A minibinder against the aspartate racemase of Alkaliphilus serpentinus

The starting design is a 91-residue minibinder that lays its strands across helices and loops of the target, an aspartate racemase from Alkaliphilus serpentinus. Every structure and effect described here is a computed prediction, with no experiment to confirm it.

Target sequence: MCFNELKKEINIPILNIIDETIKKVGSNRKITIFATETTFNSGLYQEGLSNSDNQFIFKDSWQERINTIIQMIKETRELYEIGFYWDELIKDAIETDVVDIIIACTDLSVLKNNFSDKVNFIDSSQVLAESVEKEYLKY

Starting binder sequence: NDDDFEEIFVFLPPFPPEIIPRIMEEVEEFIREFLEEDDENSTAVRLFRIGGIRIIVVLIRRGGRVVAVVFLNNDDDDDDTIAVVIIRRRQ

Co-folded model of the target and the binder:
């Protein structure tokens, strides 16, 4: 069966991953974002979060560390090795008193998020998958 | 196996058609591994490299249903190409 022919029989709305992810964030939250440099510099998450009295926290050194982690994933490095650097980044974010860490990079979604008893993770890839599942149930 | 889930496949964006069968083979194997776990409400994420193309598959299990979302072309991670939706449910 052709993919496009199946799509015509199912009317599935277009979902925006940034909008769906922002919907998961409450009000008056201290938040950081771990994403590609391109996504971070776009400002789209920061703009979407500004309307709810949220406080965005991000240290200048974090983006280079995130970029390195993403590159290690793309180079198929051992996940336990990458996990050490990921855990250290999360710990540093926790020390700034953030309560939500947005993960807005599909590469980073493959990593295990330790410390979930101390900070809430909002992963854009998982949020999108949940939104797709909910839209399918309406049909 | 034969008494597993009914499969419903939805591909929304245009993909290179030559990689779709390889994606489906990898995703189906990933789903089989995922279903062997006892937790009926769970999430799994895995990276695949297929013919020099990177894909990331997110699986969500809710009771007897699995939803798979496939992300392609994420080198700069602005999510230009989203995504294959694969829905399996028990027959």
């Amino acid at each position: 069966m052709c993919f496009n022919e199946l799509k015509k029989e199912i009317n599935i709305p277009i979902l925006n991953i940034i909008d769906e992810t922002i919907k998961k964030v409450g009000s008056n939250r201290k938040i950081t974002i771990f994403a590609t440099e391109t996504t971070f510099n776009s400002g789209l998450y920061q703009e979407g979060l500004s309307n709810s009295d949220n406080q965005f926290i991000f240290k200048d050194s974090w983006q280079e560390r995130i970029n390195t982690i993403i590159q290690m994933i793309k180079e198929t490095r051992e996940l336990y090795e990458i996990g050490f650097y990921w855990d250290e980044l999360i710990k540093d974010a926790i020390e700034t008193d953030v309560v939500d860490i947005i993960i807005a990079c599909t590469d980073l979604s493959v990593l295990k998020n330790n410390f979930s008893d101390k900070v809430n993770f909002i992963d854009s890839s998982q949020v999108l998958a949940e939104s797709v599942e909910k839209e399918y149930l309406k049909y | 196996n034969d008494d597993d889930f009914e499969e419903i496949f939805v591909f929304l964006p245009p993909f290179p058609p030559e990689i779709i069968p390889r994606i489906m083979e990898e995703v189906e194997e990933f789903i089989r591994e995922f279903l062997e776990e006892d937790d009926e409400n769970s999430t799994a994420v895995r990276l695949f490299r297929i013919g020099g193309i990177r894909i990331i598959v997110v699986l969500i299990r809710r009771g007897g249903r699995v939803v798979a979302v496939v992300f392609l072309n994420n080198d700069d991670d602005d999510d230009d190409t989203i995504a294959v939706v694969i829905i399996r449910r028990r027959q």

At the center, binder V58, I60 and V69 gather around target A129, while binder I56 and F71 meet target T106. Charged pairs lie around them: binder R54, R62 and R65 form salt bridges with target D107, E130 and E133, respectively. Each mutant is made from the best binder so far, called the reference.

The R65L mutant is predicted to bind better than the starting design and becomes the reference. On strand 4, arginine pairs with target E133 and touches L137. Leucine gives up the salt bridge and lies against target Y136 and L137 as the pose shifts, suggesting that this nonpolar patch suits a hydrophobic partner.

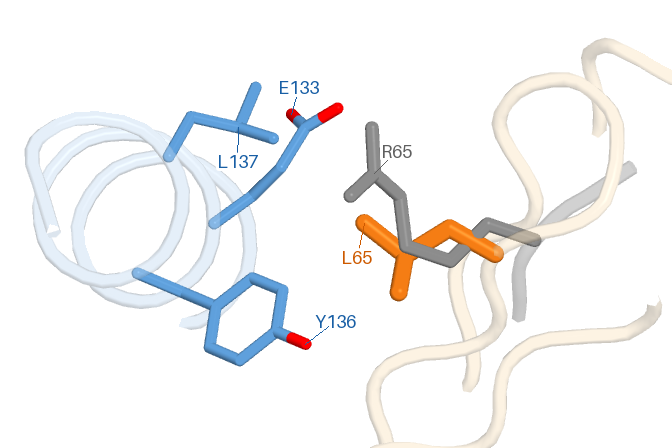
R65L beside target E133, Y136 and L137, with the old side chain gray, the new one orange and target residues blue. Each close-up shows one of several predicted models, with close polar atoms joined by dashes; the description keeps to bonds found in a majority of the models.

F71I with D80N is predicted to bind worse. Binder F71, on strand 4, rests against target T106, S125 and L128, whereas binder D80 has no stable contact. The mutant cannot be placed reliably, so its contacts are unknown. Losing the broad aromatic ring is a plausible cause, but neither mutation is tested alone.

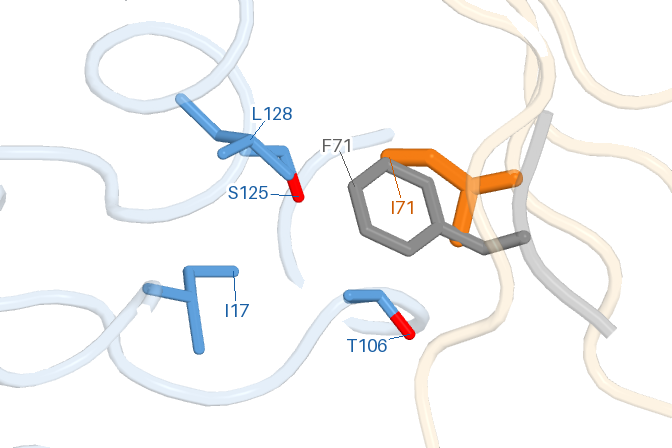
F71I with target I17, T106, S125 and L128.

With V58R, predicted binding is far better, and the mutation is kept. In the reference this strand 3 valine touches only target S125. Arginine reaches a salt bridge with target D123 and hydrogen-bonds to S125 and Q126 while lying against both. A long, charged hydrogen-bond donor seems to suit this polar patch, enough to outweigh the lost salt bridge between binder R54 and target D107.

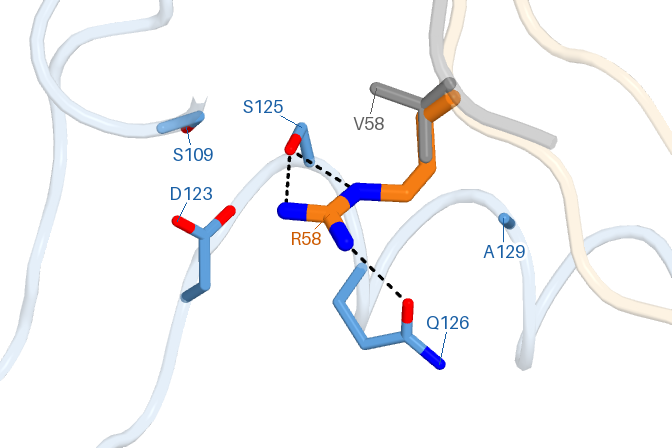
V58R among target D123, S125, Q126 and A129.

The reversion L65R is predicted to bind far worse, so leucine stays. Arginine still meets target Y136 and adds L137, but does not recover its salt bridge, and binder R62 loses its own to target E133. The likely cost is an unpaired charge on a nonpolar surface.

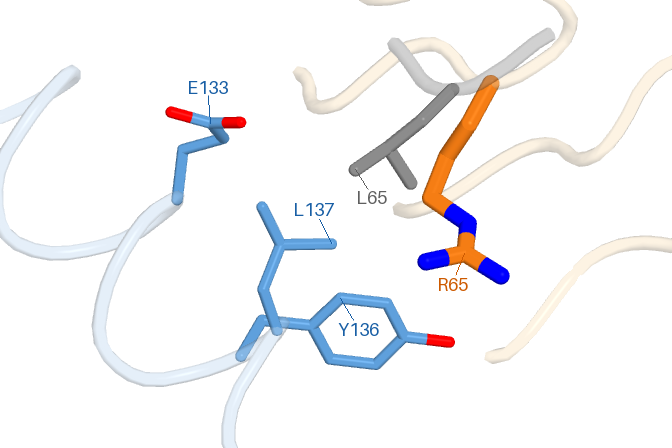
L65R with target E133, Y136 and L137.

I60L, on strand 3, is expected to bind better and gives a new reference. Both isomers touch target A129, E130 and E133. Nearby, binder V67 gains contact with target A129, and binder T43 forms a hydrogen bond to target Q126. Moving the side-chain branch away from the backbone may let the sheet settle more comfortably on the helix.

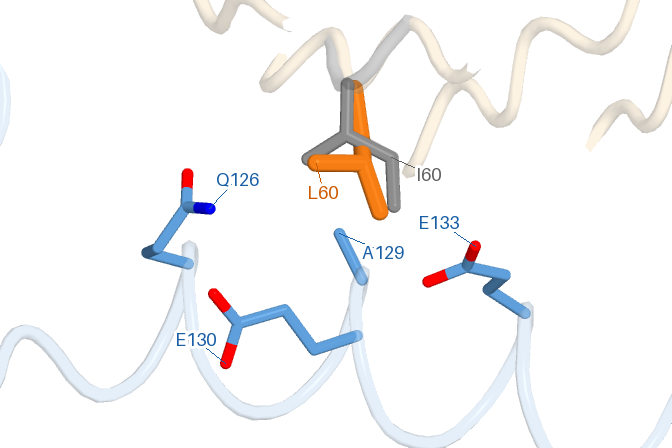
I60L beside target Q126, A129, E130 and E133.

The same exchange on strand 5, I86L, leaves predicted binding about the same and is not kept. Isoleucine touches target V132 and Y136, and leucine only Y136, so this position's contact with V132 appears dispensable.

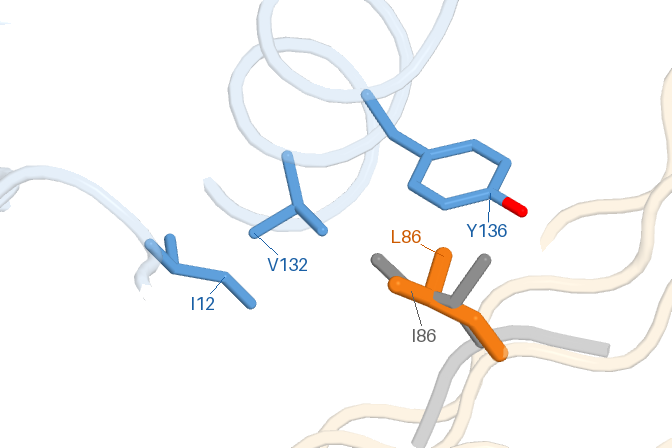
I86L with target I12, V132 and Y136.

E28L also makes little difference to predicted binding, and the reference stands. The glutamate, in the binder's first helix, leans on target F3, while leucine finds no lasting partner. That contact probably contributes little.

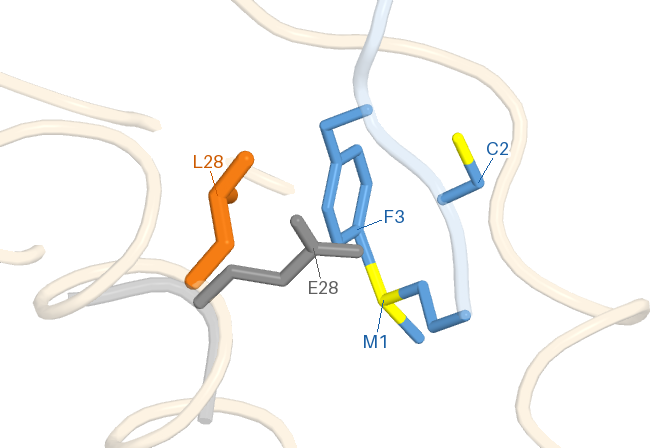
E28L near target M1, C2 and F3.

The double mutant F9R, P13D is predicted to bind better, and both mutations are carried forward. On strand 1, phenylalanine touches target I10 and Y136, but arginine holds no stable contact, nor does either residue at loop position 13. Elsewhere, binder D80 comes against target T106, and binder D79 replaces D78 in bonding to target T39. These contacts do not clearly explain the gain or assign it to either mutation.

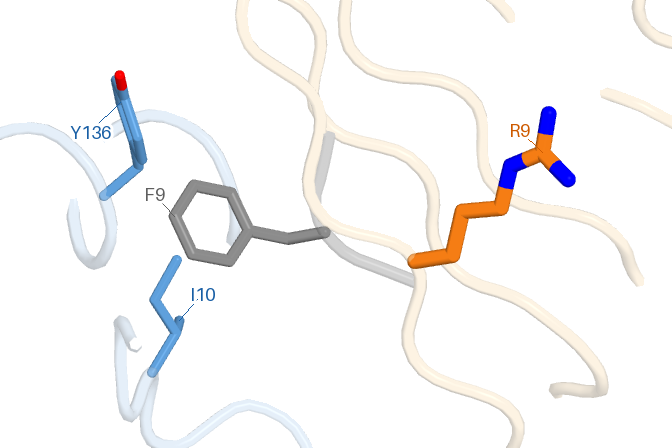
F9R with target I10 and Y136.

Together, E6V, I56N and R62K give far worse predicted binding and are discarded. On strand 3, isoleucine covers target T106 and V110, whereas asparagine hydrogen-bonds to T106 and D107 and leaves V110. Lysine lacks the salt bridge from binder R62 to target E130, and valine loses only a glancing touch on target F3. The pose shifts. The new hydrogen bonds apparently do not repay the losses, though the cost cannot be divided among the mutations.

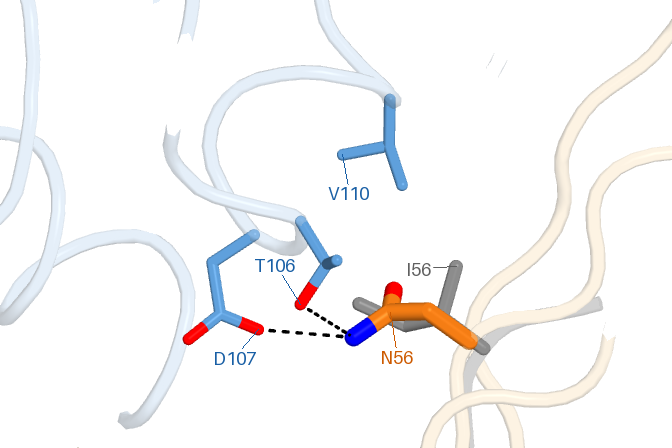
I56N beside target T106, D107 and V110.

The I86V mutant is predicted to bind far worse. In the present reference binder I86 has no persistent target contact, and valine actually gains one with target Y136. However, the pose moves, and binder N74, D79 and D80 lose contacts with target K74, T39 and T106, respectively. The smaller side chain may act indirectly, by changing how the sheet sits.

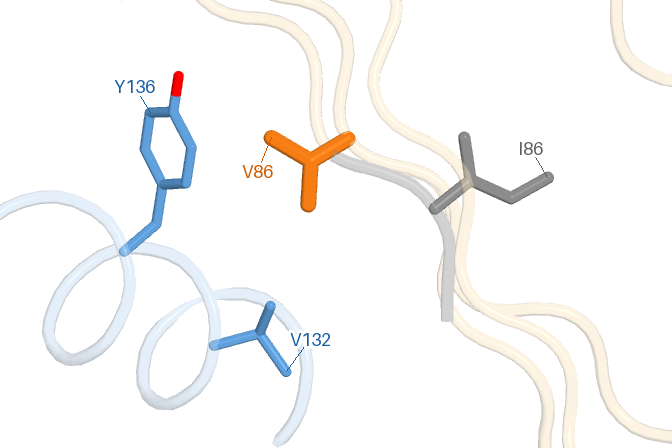
I86V with target V132 and Y136.

For V84I, predicted binding is essentially unchanged, and valine is retained. Neither side chain at this strand 5 position steadily engages the target, which fits the lack of effect.

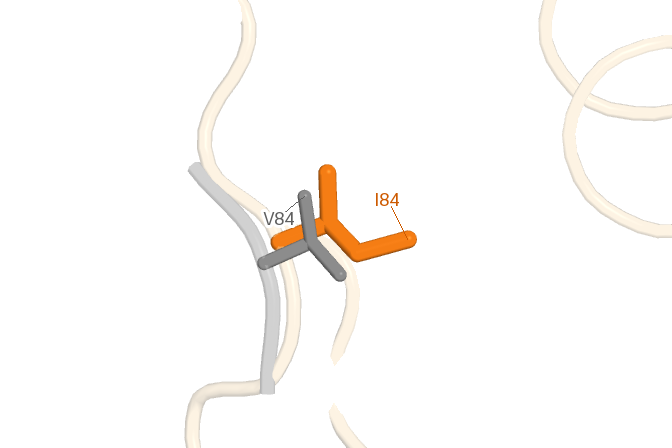
V84I, with no target residue near enough to draw.

D80E is predicted to bind about as well as the reference and is not adopted. On strand 5, both acids hydrogen-bond to target T106, including its backbone, and the longer glutamate also reaches target C105. Binder N73 gains a hydrogen bond and D78 a salt bridge, while N74 and D79 lose hydrogen bonds, so the changes may cancel.

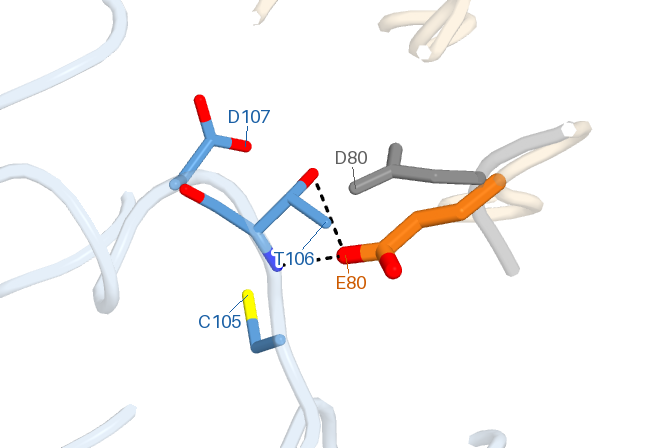
D80E beside target C105, T106 and D107.

With I8L, the binder is expected to bind far worse, so isoleucine stays. On strand 1 it lies against target K8 and Y136, while leucine holds neither and the pose shifts. Isoleucine branches next to the backbone and favors strands, so its shape may be needed to seat this part of the sheet.

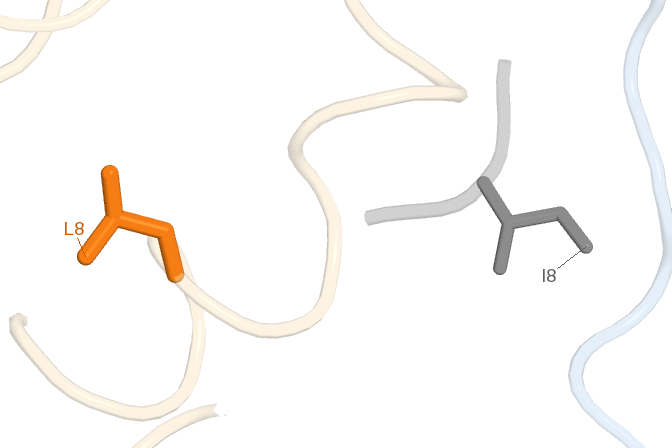
I8L, with the old binder laid onto the new pose and no target residue near enough to draw.

The triple mutant T43S, D80E, T81S is predicted to bind better and becomes the reference. On strand 2, serine hydrogen-bonds to target Q126, which threonine only rests against. Binder E80 keeps the bonds to target T106 without aspartate's close approach to the like charge of target D107, and position 81 makes no stable contact before or after. Since D80E alone is neutral, the gain probably needs at least one serine, perhaps in concert with the glutamate.

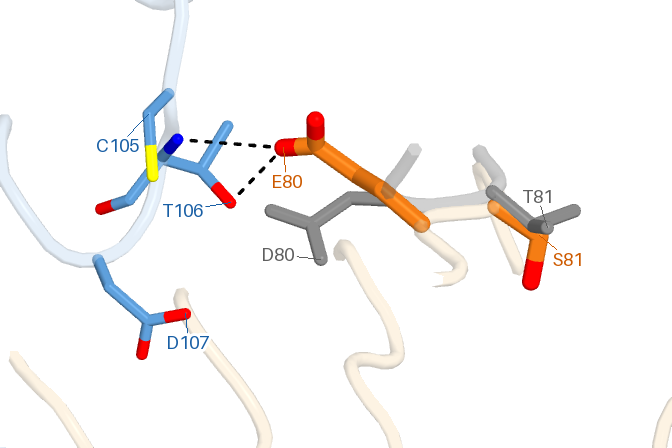
D80E and T81S with target C105, T106 and D107.

D2V makes predicted binding worse and is dropped. In the binder's opening loop, aspartate grazes target C2, whereas valine settles on target F3. Other nonpolar contacts form nearby, but binder E80 loses its bond to the backbone of target T106, and binder V85 leaves target V132. Packing at the edge seems to come at the expense of more useful contacts.

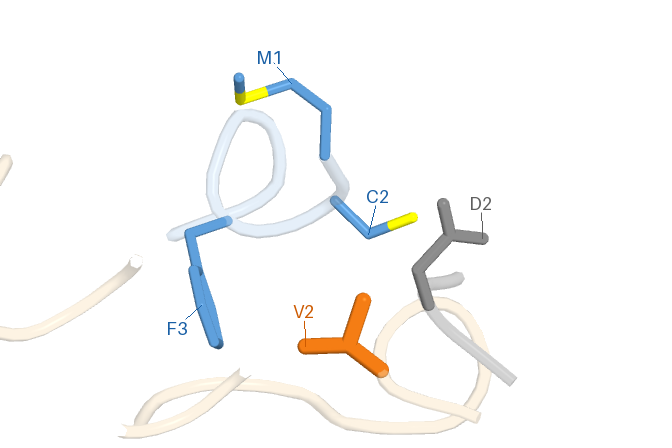
D2V near target M1, C2 and F3.

E7M with D78R is likewise predicted to bind worse. Binder E7, on strand 1, lies on target F3 and shares a backbone hydrogen bond with target L6, but methionine only brushes them. Binder D78, in a loop, touches target T36 and hydrogen-bonds to T38, and arginine does neither. Either loss could account for the result.

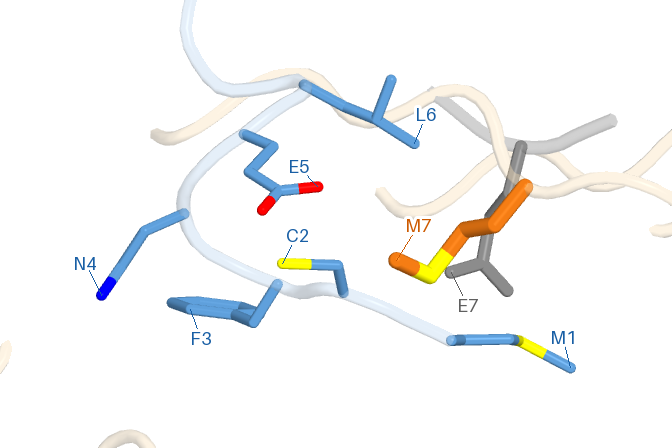
E7M alongside target M1 through L6.

Combining R9W and I56Q gives far worse predicted binding. Binder position 9 only skims the target with either residue. Glutamine at 56 stays on target T106 and hydrogen-bonds to D107, but leaves V110, as asparagine does. The parallel suggests that this site needs a hydrophobic side chain, although neither polar replacement is tested alone.

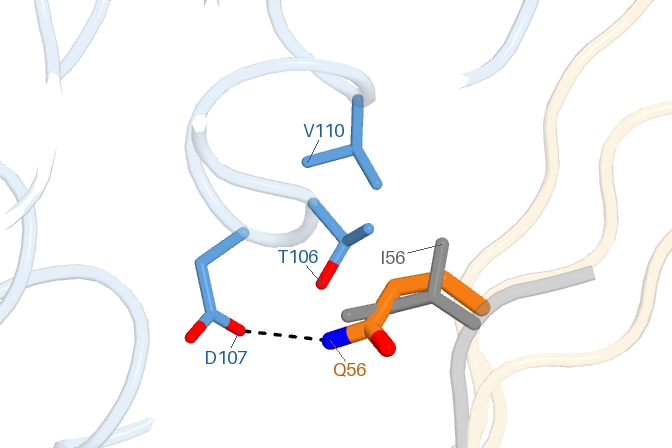
I56Q beside target T106, D107 and V110.

The mutant carrying R54K, R58H and N74T is expected to bind far worse. Lysine keeps the salt bridge to target D107 but loses arginine's packing there and on target K74, and threonine gives up a faint contact with that same target lysine. Histidine preserves the hydrogen bonds to target S125 and Q126 but not the salt bridge to D123. That missing pair is a plausible contributor, but the pose also shifts and the mutations are not separated.

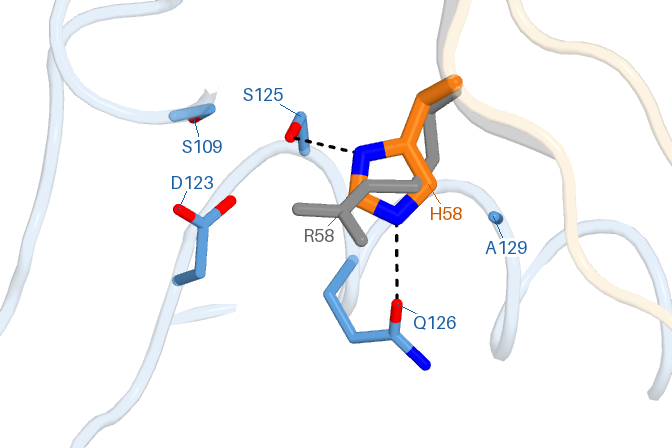
R58H among target D123, S125, Q126 and A129.

R58K alone is predicted to bind worse, and the reference stands. Lysine still lies against target S125 and Q126 and bonds to Q126, but in a shifted pose it loses the salt bridge to D123 and the hydrogen bond to S125. Positive charge alone appears insufficient, probably because it takes arginine's longer reach and forked tip to serve these partners at once.

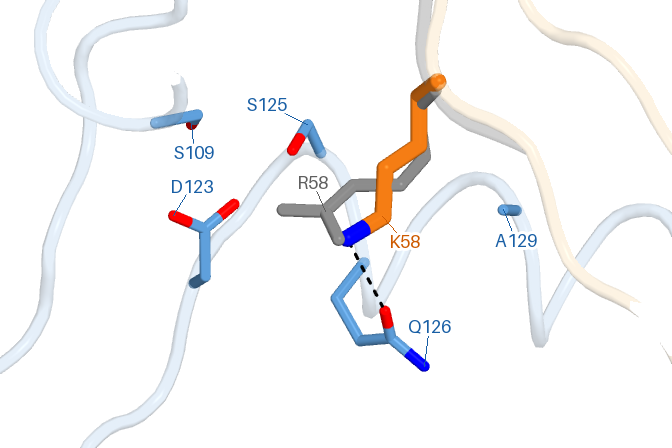
R58K among target D123, S125, Q126 and A129.

The best design overall carries F9R, P13D, T43S, V58R, I60L, R65L, D80E and T81S. It is predicted to bind far better than the starting design, with a confidently modelled interface.

Final binder sequence: NDDDFEEIRVFLDPFPPEIIPRIMEEVEEFIREFLEEDDENSSAVRLFRIGGIRIIVRLLRRGGLVVAVVFLNNDDDDDESIAVVIIRRRQ

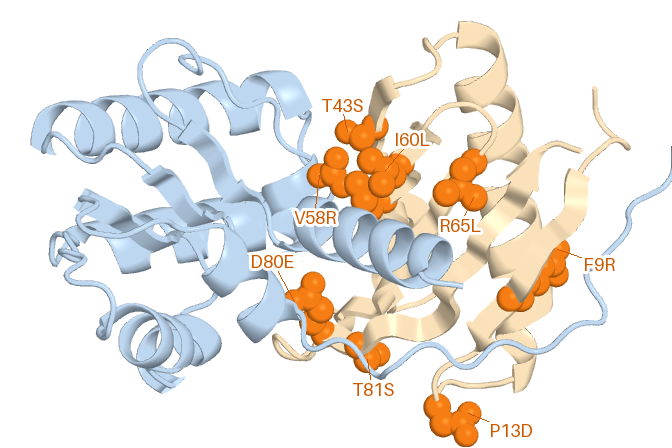
The whole final complex, with the target pale blue, the binder pale orange and side chains that differ from the start as orange spheres.

For this target, the predictions favor a sheet with a hydrophobic face and well-placed polar groups beside it. The clearest preferences, from single mutations, are arginine at binder position 58 for target D123, S125 and Q126, leucine at 60 over target A129, and leucine at 65 and isoleucine at 8 against target Y136. Combined mutations suggest, less firmly, isoleucine at 56 for target V110, phenylalanine at 71 for target L128, and arginines at 54 and 62 for target D107 and E130. They also point to hydrogen bonds from binder S43, D78 and E80 to target Q126, T38 and T106, respectively, and to backbone pairing of binder E7 with target L6.

The predictions disfavor arginine at binder position 65, valine at 2 and, probably, polar amides at 56. They also warn against treating similar residues as interchangeable: lysine at 58, leucine at 8 and valine at 86 each weaken modelled binding, and each shifts the way the binder sits.